Nanobody Design Against a Cupin Domain Protein

The target is a cupin domain-containing protein from Actinomycetes. The site combines a largely small-sided and hydrophobic patch of strand residues with the surrounding loops, and the binder is a 118-residue nanobody.

Target sequence: MQITRSSVATVKGPADWFTGDVYIDAVAAAPDPSRVSANLVHFMPGARTHWHRHPLSQTVFVTEGVGLCQRRGGPVEVIRPGDRVLFEAYEEHWHGAAPDRLMVHLAINEGDEHHAVVHWGEPVTDDEYRAEPAG

Starting nanobody: QVQLVESGGGLVQPGGSLRLSCAASGFTFGFYNMNWYRQVPGQGLEWVTSIDVLGDTYYADSVKGRFTVSRDNPKSTVSLQMNSLKPEDTGVYYCMARNWLSSDDKHWGQGTQVTVSS

In silico complex, binder last:
Amino acid sequence: MQITRSSVATVKGPADWFTGDVYIDAVAAAPDPSRVSANLVHFMPGARTHWHRHPLSQTVFVTEGVGLCQRRGGPVEVIRPGDRVLFEAYEEHWHGAAPDRLMVHLAINEGDEHHAVVHWGEPVTDDEYRAEPAG
Amino acid sequence: QVQLVESGGGLVQPGGSLRLSCAASGFTFGFYNMNWYRQVPGQGLEWVTSIDVLGDTYYADSVKGRFTVSRDNPKSTVSLQMNSLKPEDTGVYYCMARNWLSSDDKHWGQGTQVTVSS
């Protein structure tokens, strides 16, 4: 049993993967031989991932604020604390904060046998981001 | 340039101790899980131990209780204290860094020889 106290430094998410300001805390770091990782991801208002997909799956669990997510070809969906989103293998998607609210979620990722976790695509455009959410 | 340089290997008698060190440069050390692997004569590459970006430690069953991994992020180093060494611990020990956010981003050191014999 190992207890890590909350003194680990927060990392700013790189612009190659995110639009807007995103900050990331490690929760499970997927060291060898494990291929499972988890992060607490803090999206400032308007911030979001680029379009991306996973060779396996990604699970997102919302802990704070108001988020948005979308799969390629689907509508923008609103996500709130307590909601869980499963992005299936190779399903292109994005997620982020609403325009006027921050959002925090736990992300659980799985690496394949070659340690590939994610394939990053293009930024989510303002028009895509501002599309009217379903519901 | 990314570099990982291992040191501290040598010849030691069974039951002895060695401390390996791996000095890293050319990347942001705190973004990387640090790993020790070994190439054992007549066997493939074997995972030995890891220390992640949170400081949590992980050990192969064959080394639990005998080996201790640690990291010093300000100095960009990872260390492996090896106690109660056995002849089967003989091999070339490699340091490997893997980005915790992008696990296909990895770097290997050149290795350091550890020989346990009487």

Numbering runs sequentially along each chain rather than by an antibody scheme. At the start, the nanobody's CDR1 loop meets target Val11, Ala29 and Pro31, CDR2 reaches target Gln2, Thr4, Val8 and Ala26, and CDR3 contacts target Trp17, Asn39 and His115, among others.

All structures and outcomes here are computed, and none has been confirmed by experiment. Each variant is built on, and compared with, the baseline, meaning the best design so far. Replacements are always in the binder.

1. How would you characterise the binding outcome of Leu54Pro? Predicted binding is greatly impaired. In the baseline, this CDR2 leucine rests against target Val8 and Ala26. The variant has no reliable bound structure, so its contacts are unknown. Proline shortens the hydrophobic reach and restricts the backbone, either of which could disturb the fit. Leucine stays.

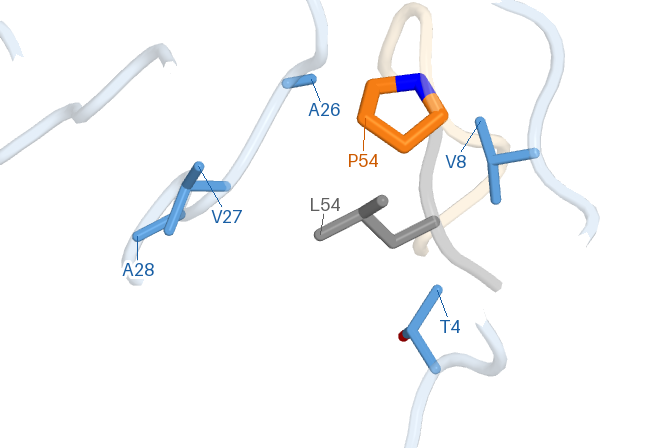
Leu54Pro near target Val8, Ala26 and Val27, with the old side chain gray, the new one orange and target residues blue. Dashes in these pictures mark polar contacts in a single prediction; the text goes by what most predictions agree on, which may be fewer bonds.

2. Does Trp100Val raise, lower or preserve binding to the target? It lowers predicted binding. The CDR3 tryptophan covers target Ala26, Ala29 and Asn39, whereas the valine variant cannot be placed with confidence. Alanines leave room for a broad ring, and valine is probably too small to span them. The baseline is unchanged.

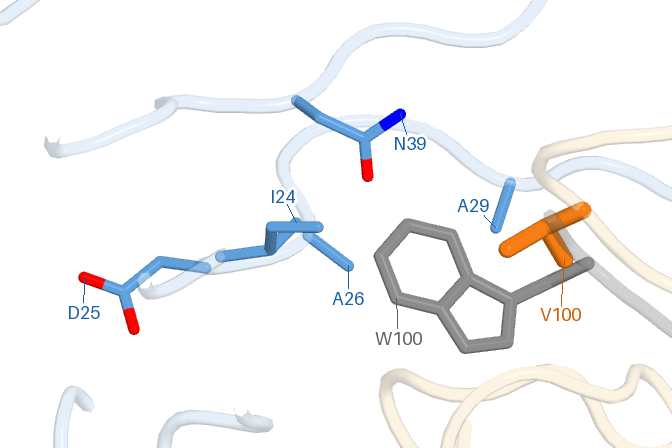
Trp100Val beside target Ala26, Ala29 and Asn39.

3. Briefly, what does Leu54Phe + Arg98Lys + Ser103Thr do to binding? It is predicted to impair it severely. Besides altering the CDR2 leucine, it changes CDR3 Arg98, which forms a salt bridge with target Asp32, and Ser103, which hydrogen-bonds to the backbone of target His115. No dependable complex emerges, so the loss cannot be pinned on any one replacement. None is kept.

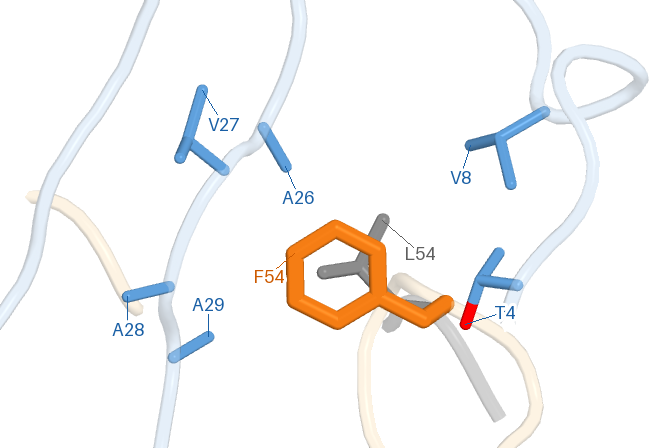
Leu54Phe with target Thr4, Val8 and Ala26 through Ala29.

4. What consequence would you predict from Trp100Tyr for target engagement? Probably stronger engagement. Tyrosine retains contact with target Ala29 and Asn39, trades Ala26 for Ser37, and adds a hydrogen bond to Asn39. A ring with a polar tip seems to suit this partly polar surface. Elsewhere, binder Phe31 gains target Trp17 and Ile24, although binder Tyr37 loses its hydrogen bond to target Asp32. This variant becomes the baseline.

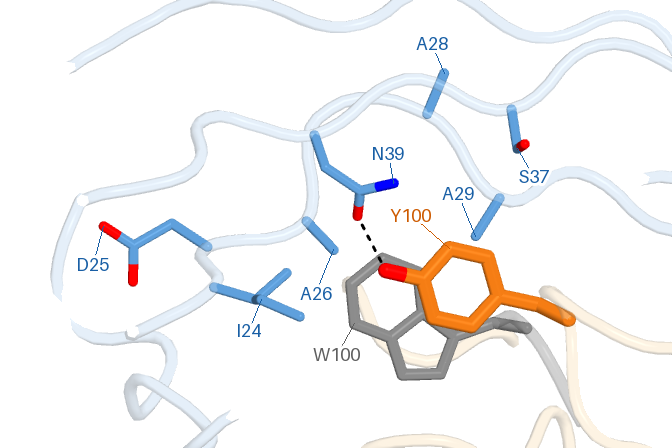
Trp100Tyr among target Ala26, Ala29, Ser37 and Asn39.

5. What is the binding outcome of Asn33Trp + Thr57Asn + Ser103His? Modelled binding is greatly impaired. Each original residue makes a hydrogen bond: CDR1 Asn33 to the backbone of target Ala29, CDR2 Thr57 through its own backbone to target Gln2, and Ser103 to the backbone of target His115. The bulkier side chains may crowd the interface, but the variant's placement is too uncertain to tell. The baseline stands.

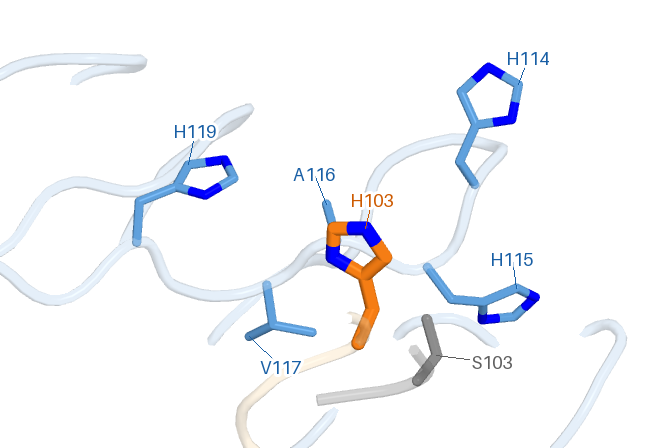
Ser103His near target His114, His115 and Val117.

6. Is binding raised, lowered or preserved by Leu54Tyr? It is sharply lowered in the prediction. Leu54 now lies against target Ala26, Val27 and Ala28, with its backbone hydrogen-bonded to target Thr4. Tyrosine yields no trustworthy bound arrangement. Its long, rigid ring may fit poorly so close to the target strand, and leucine is retained.

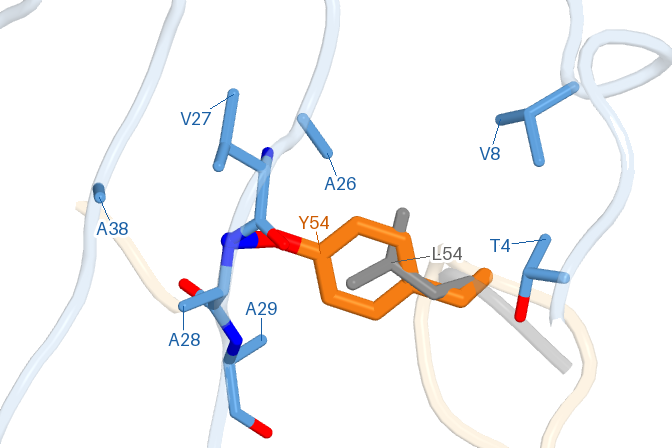
Leu54Tyr beside target Thr4, Val8, Ala26, Val27 and Ala28.

7. In brief, how does Asp52Asn + Asp56Gln + Ser103Leu affect binding? It greatly improves predicted binding. In CDR2, Asn52 keeps the contact with target Ala29 and adds a hydrogen bond to its backbone, plausibly because an amide can donate where a carboxylate cannot. Gln56 only grazes target Gln2 and Thr4, where aspartate rested against Gln2. Leu103 gives up serine's hydrogen bond to target His115 but spreads across Arg35, His115 and Val117. The new bond, the wider packing and the removal of negative charge may all help, though none is tested alone. All three replacements enter the baseline.

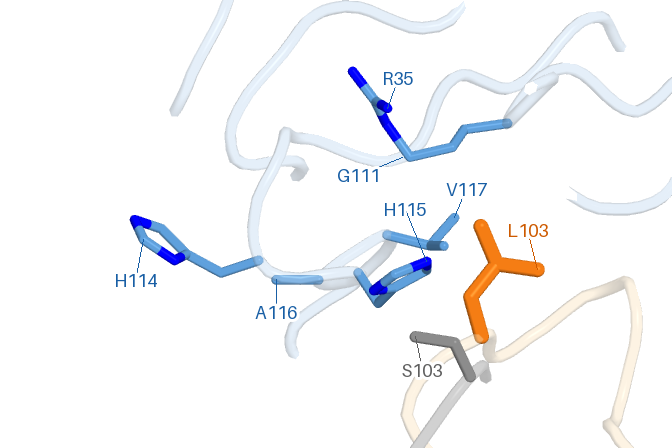
Ser103Leu with target Arg35, His115 and Val117.

8. What would you expect Val53Trp to do to target engagement? Probably weaken it greatly. This CDR2 valine only brushes target Ala26 and Ala29, but light contact need not mean spare room. Tryptophan may be too large for the gap, although no reliable complex is available to confirm a clash. Valine stays.

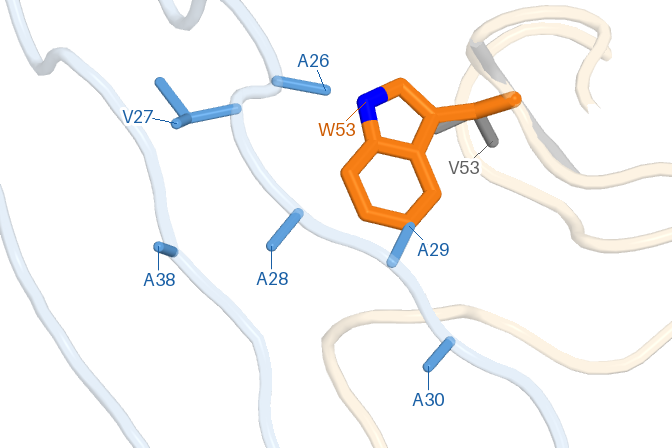
Val53Trp, laid onto the earlier design's pose, near target Ala26 through Ala30.

9. How would you describe binding after Phe31Ile? Predicted binding is about unchanged. The CDR1 phenylalanine touches target Val11, Pro14 and Ile24, while isoleucine reaches only Val11. A smaller hydrophobic group apparently suffices here, though the contacts do not show why the lost packing costs so little. The baseline keeps Phe31.

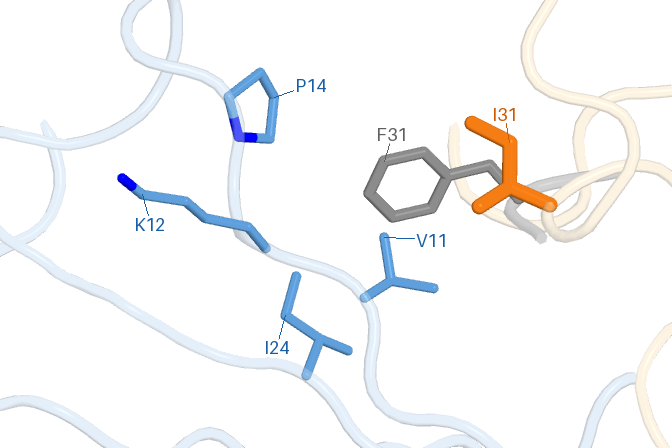
Phe31Ile beside target Val11, Pro14 and Ile24.

10. Does Thr28Asp + Phe31Leu + Tyr100Asp raise, lower or preserve binding? It lowers computed binding by a wide margin. CDR1 position 28 stays peripheral, and Leu31 holds target Val11 and Pro14 but loses Ile24. Asp100 touches only target Ser37, giving up Ala26, Ala29 and the hydrogen bond to Asn39. Binder Asn33 also loses its bond to target Ala29. Exchanging the ring for a short, charged group is a likely cause, but the replacements are not separated. All are discarded.

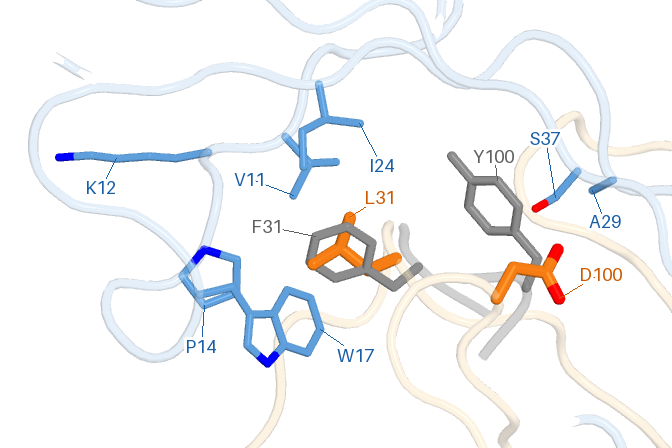
Tyr100Asp and Phe31Leu with target Val11, Pro14, Ile24, Ala29 and Ser37.

11. Briefly, what does Phe31Glu do to binding? It impairs it in the prediction. Glutamate keeps target Val11 and loses Pro14 and Ile24, just as isoleucine does. Since isoleucine is tolerated, the penalty probably comes from putting a charge against a hydrophobic patch. Phe31 remains.

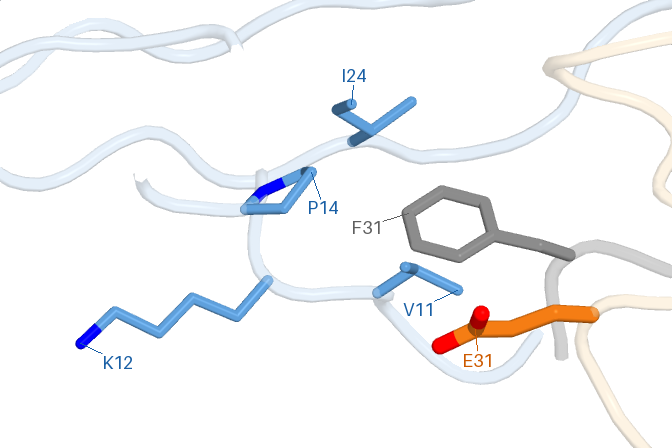
Phe31Glu near target Val11, Lys12, Pro14 and Ile24.

12. What do you predict for target engagement with Thr57His? Probably no real change. The binder's backbone hydrogen bond to target Gln2 persists, and histidine adds some packing against the same residue. An interaction made by the main chain would explain why the side chain matters little. Thr57 stays in the baseline.

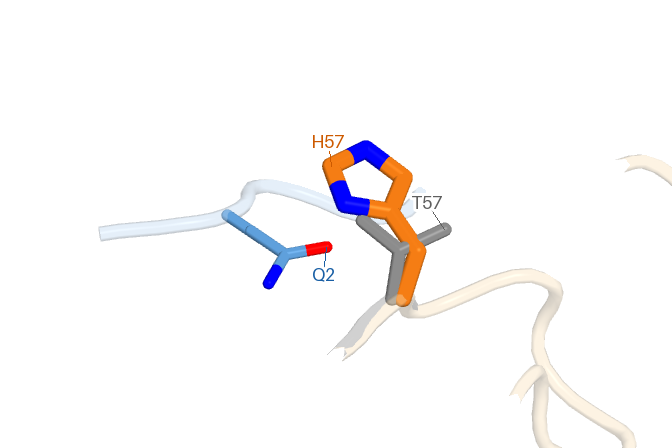
Thr57His beside target Gln2.

13. How would you characterise the outcome of Thr57Tyr + Ser102Val + Leu103His? Predicted binding is impaired. Tyr57 preserves the backbone bond to target Gln2, and CDR3 Val102 meets target Trp17, where serine only skimmed Val117. His103 hydrogen-bonds to target His115 but loses Arg35 and Val117. The bonds from binder Asp104 to target His115 and from binder Asn33 to target Ala29 also disappear. These losses may outweigh the gains, though no single replacement can be blamed. The baseline holds.

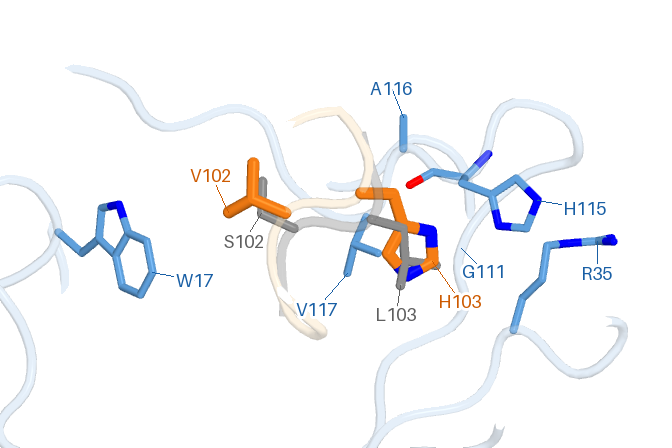
Leu103His and Ser102Val with target Trp17, Arg35, His115 and Val117.

14. Does Leu54Val raise, lower or preserve binding to the target? It lowers modelled binding. Valine keeps target Ala26 and picks up Thr4 and Val8, but loses Val27, and binder Asn52 no longer bonds to the backbone of target Ala29. Together with the proline and aromatic variants, this suggests that leucine's particular length and shape help seat CDR2. Leucine is kept.

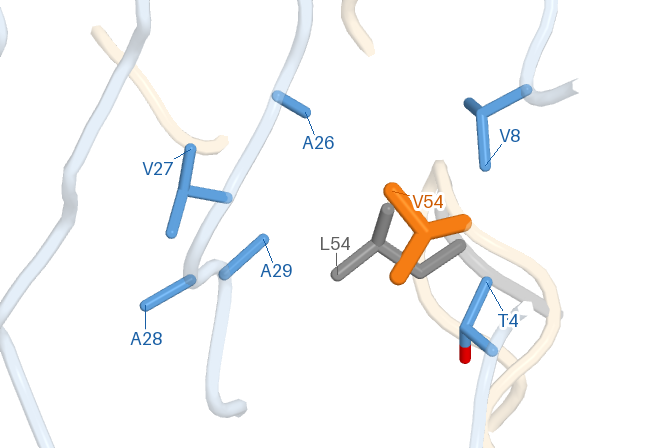
Leu54Val among target Thr4, Val8, Ala26, Val27 and Ala29.

15. In short, how does Thr57Arg affect binding? It has essentially no predicted effect. Arginine makes the same backbone hydrogen bond to target Gln2 as threonine. Even a long, charged side chain is tolerated, which again points to a main-chain role. The replacement is not carried forward.

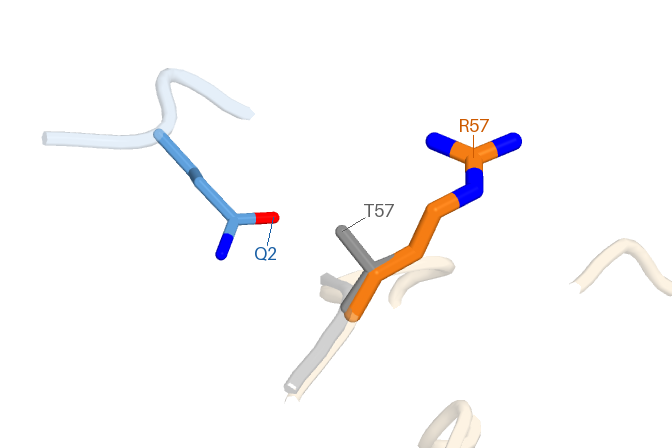
Thr57Arg next to target Gln2.

16. What consequence would you predict from Leu101Ile for target engagement? Probably stronger engagement. This CDR3 leucine contacts only target Trp17, whereas isoleucine also reaches Ile24 and Asn39. Binder Phe31 regains target Trp17 as well. Because leucine and isoleucine are the same size, the benefit likely comes from shape, with branching nearer the backbone fitting this patch more closely. Ile101 joins the baseline.

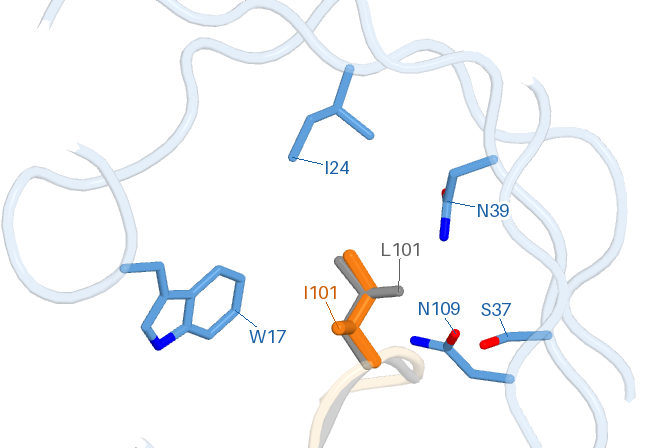
Leu101Ile with target Trp17, Ile24 and Asn39.

17. What is the binding outcome of Ser50Thr? Computed binding is about unchanged. Both residues sit against target Pro31 from CDR2, and the extra methyl group finds no new partner. There seems to be room for it but little to gain, and Ser50 stays.

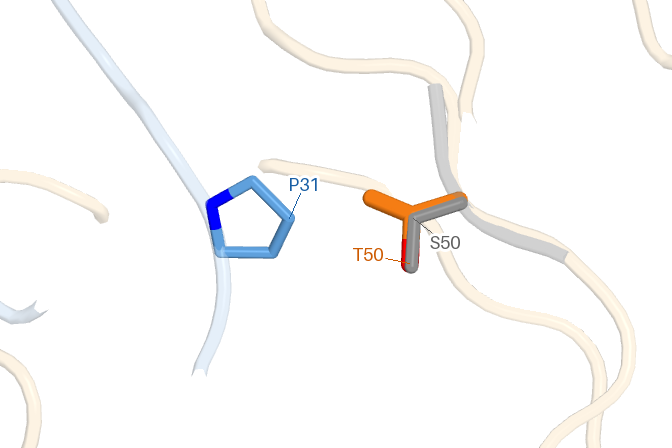
Ser50Thr beside target Pro31.

18. Is binding raised, lowered or preserved by Phe31Leu + Gln56Tyr + Tyr100Trp? It is predicted to fall steeply. Leu31 loses target Ile24. Tyr56 extends from target Gln2 to Ile3 and Thr4, hydrogen-bonding to the latter. Trp100 adds target Ala28 and Ala38 but lacks the hydrogen bond to Asn39. That loss agrees with the preference for tyrosine in variant 4, yet the otherwise broader contacts do not explain so large a drop. None of these replacements is adopted.

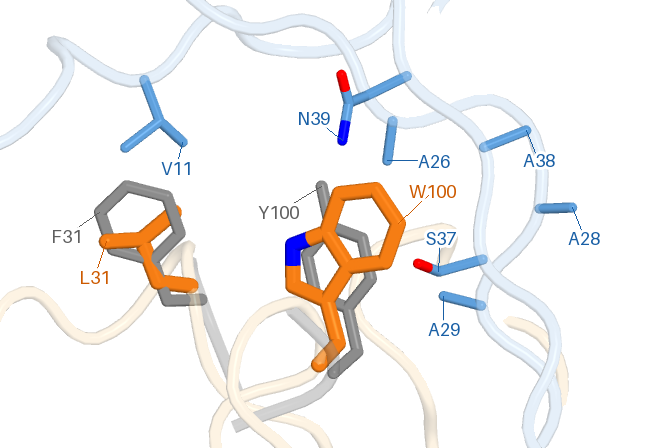
Tyr100Trp and Phe31Leu with target Val11, Ala26, Ala29, Ser37 and Asn39.

The best design overall is variant 16, which carries Asp52Asn + Asp56Gln + Trp100Tyr + Leu101Ile + Ser103Leu. Its interface is modelled with confidence, and its predicted binding is far better than that of the starting nanobody.

Final nanobody: QVQLVESGGGLVQPGGSLRLSCAASGFTFGFYNMNWYRQVPGQGLEWVTSINVLGQTYYADSVKGRFTVSRDNPKSTVSLQMNSLKPEDTGVYYCMARNYISLDDKHWGQGTQVTVSS

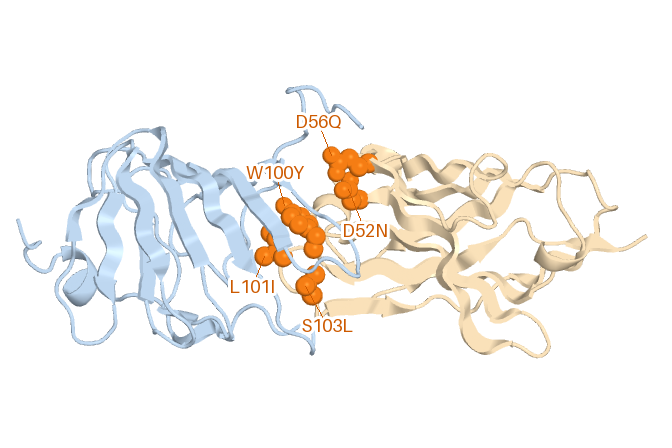
The final complex, with the target pale blue, the binder pale orange and side chains that differ from the start as orange spheres.

Against this target, the predictions favor closely fitted hydrophobic side chains supported by neutral hydrogen-bonding groups. In CDR3, they prefer tyrosine at 100, covering target Ala26, Ala29 and Ser37 while bonding to Asn39, and isoleucine at 101, against target Trp17 and Ile24. Leucine at 103 spans target Arg35, His115 and Val117, although its benefit is seen only together with the amides at binder positions 52 and 56.

In CDR2, leucine at 54 is favored over every alternative tried against target Ala26 and Val27. Binder Asn52 and CDR1 Asn33 hold the backbone of target Ala29, and position 31 suits a hydrophobic residue such as phenylalanine or isoleucine. Position 57 accepts quite different side chains, and position 50 takes serine or threonine.

The predictions argue against a negative charge at 31, tryptophan at 53, proline, valine or an aromatic ring at 54, and a small side chain at 100. They also give no assurance that a larger residue helps simply because it touches more of the target.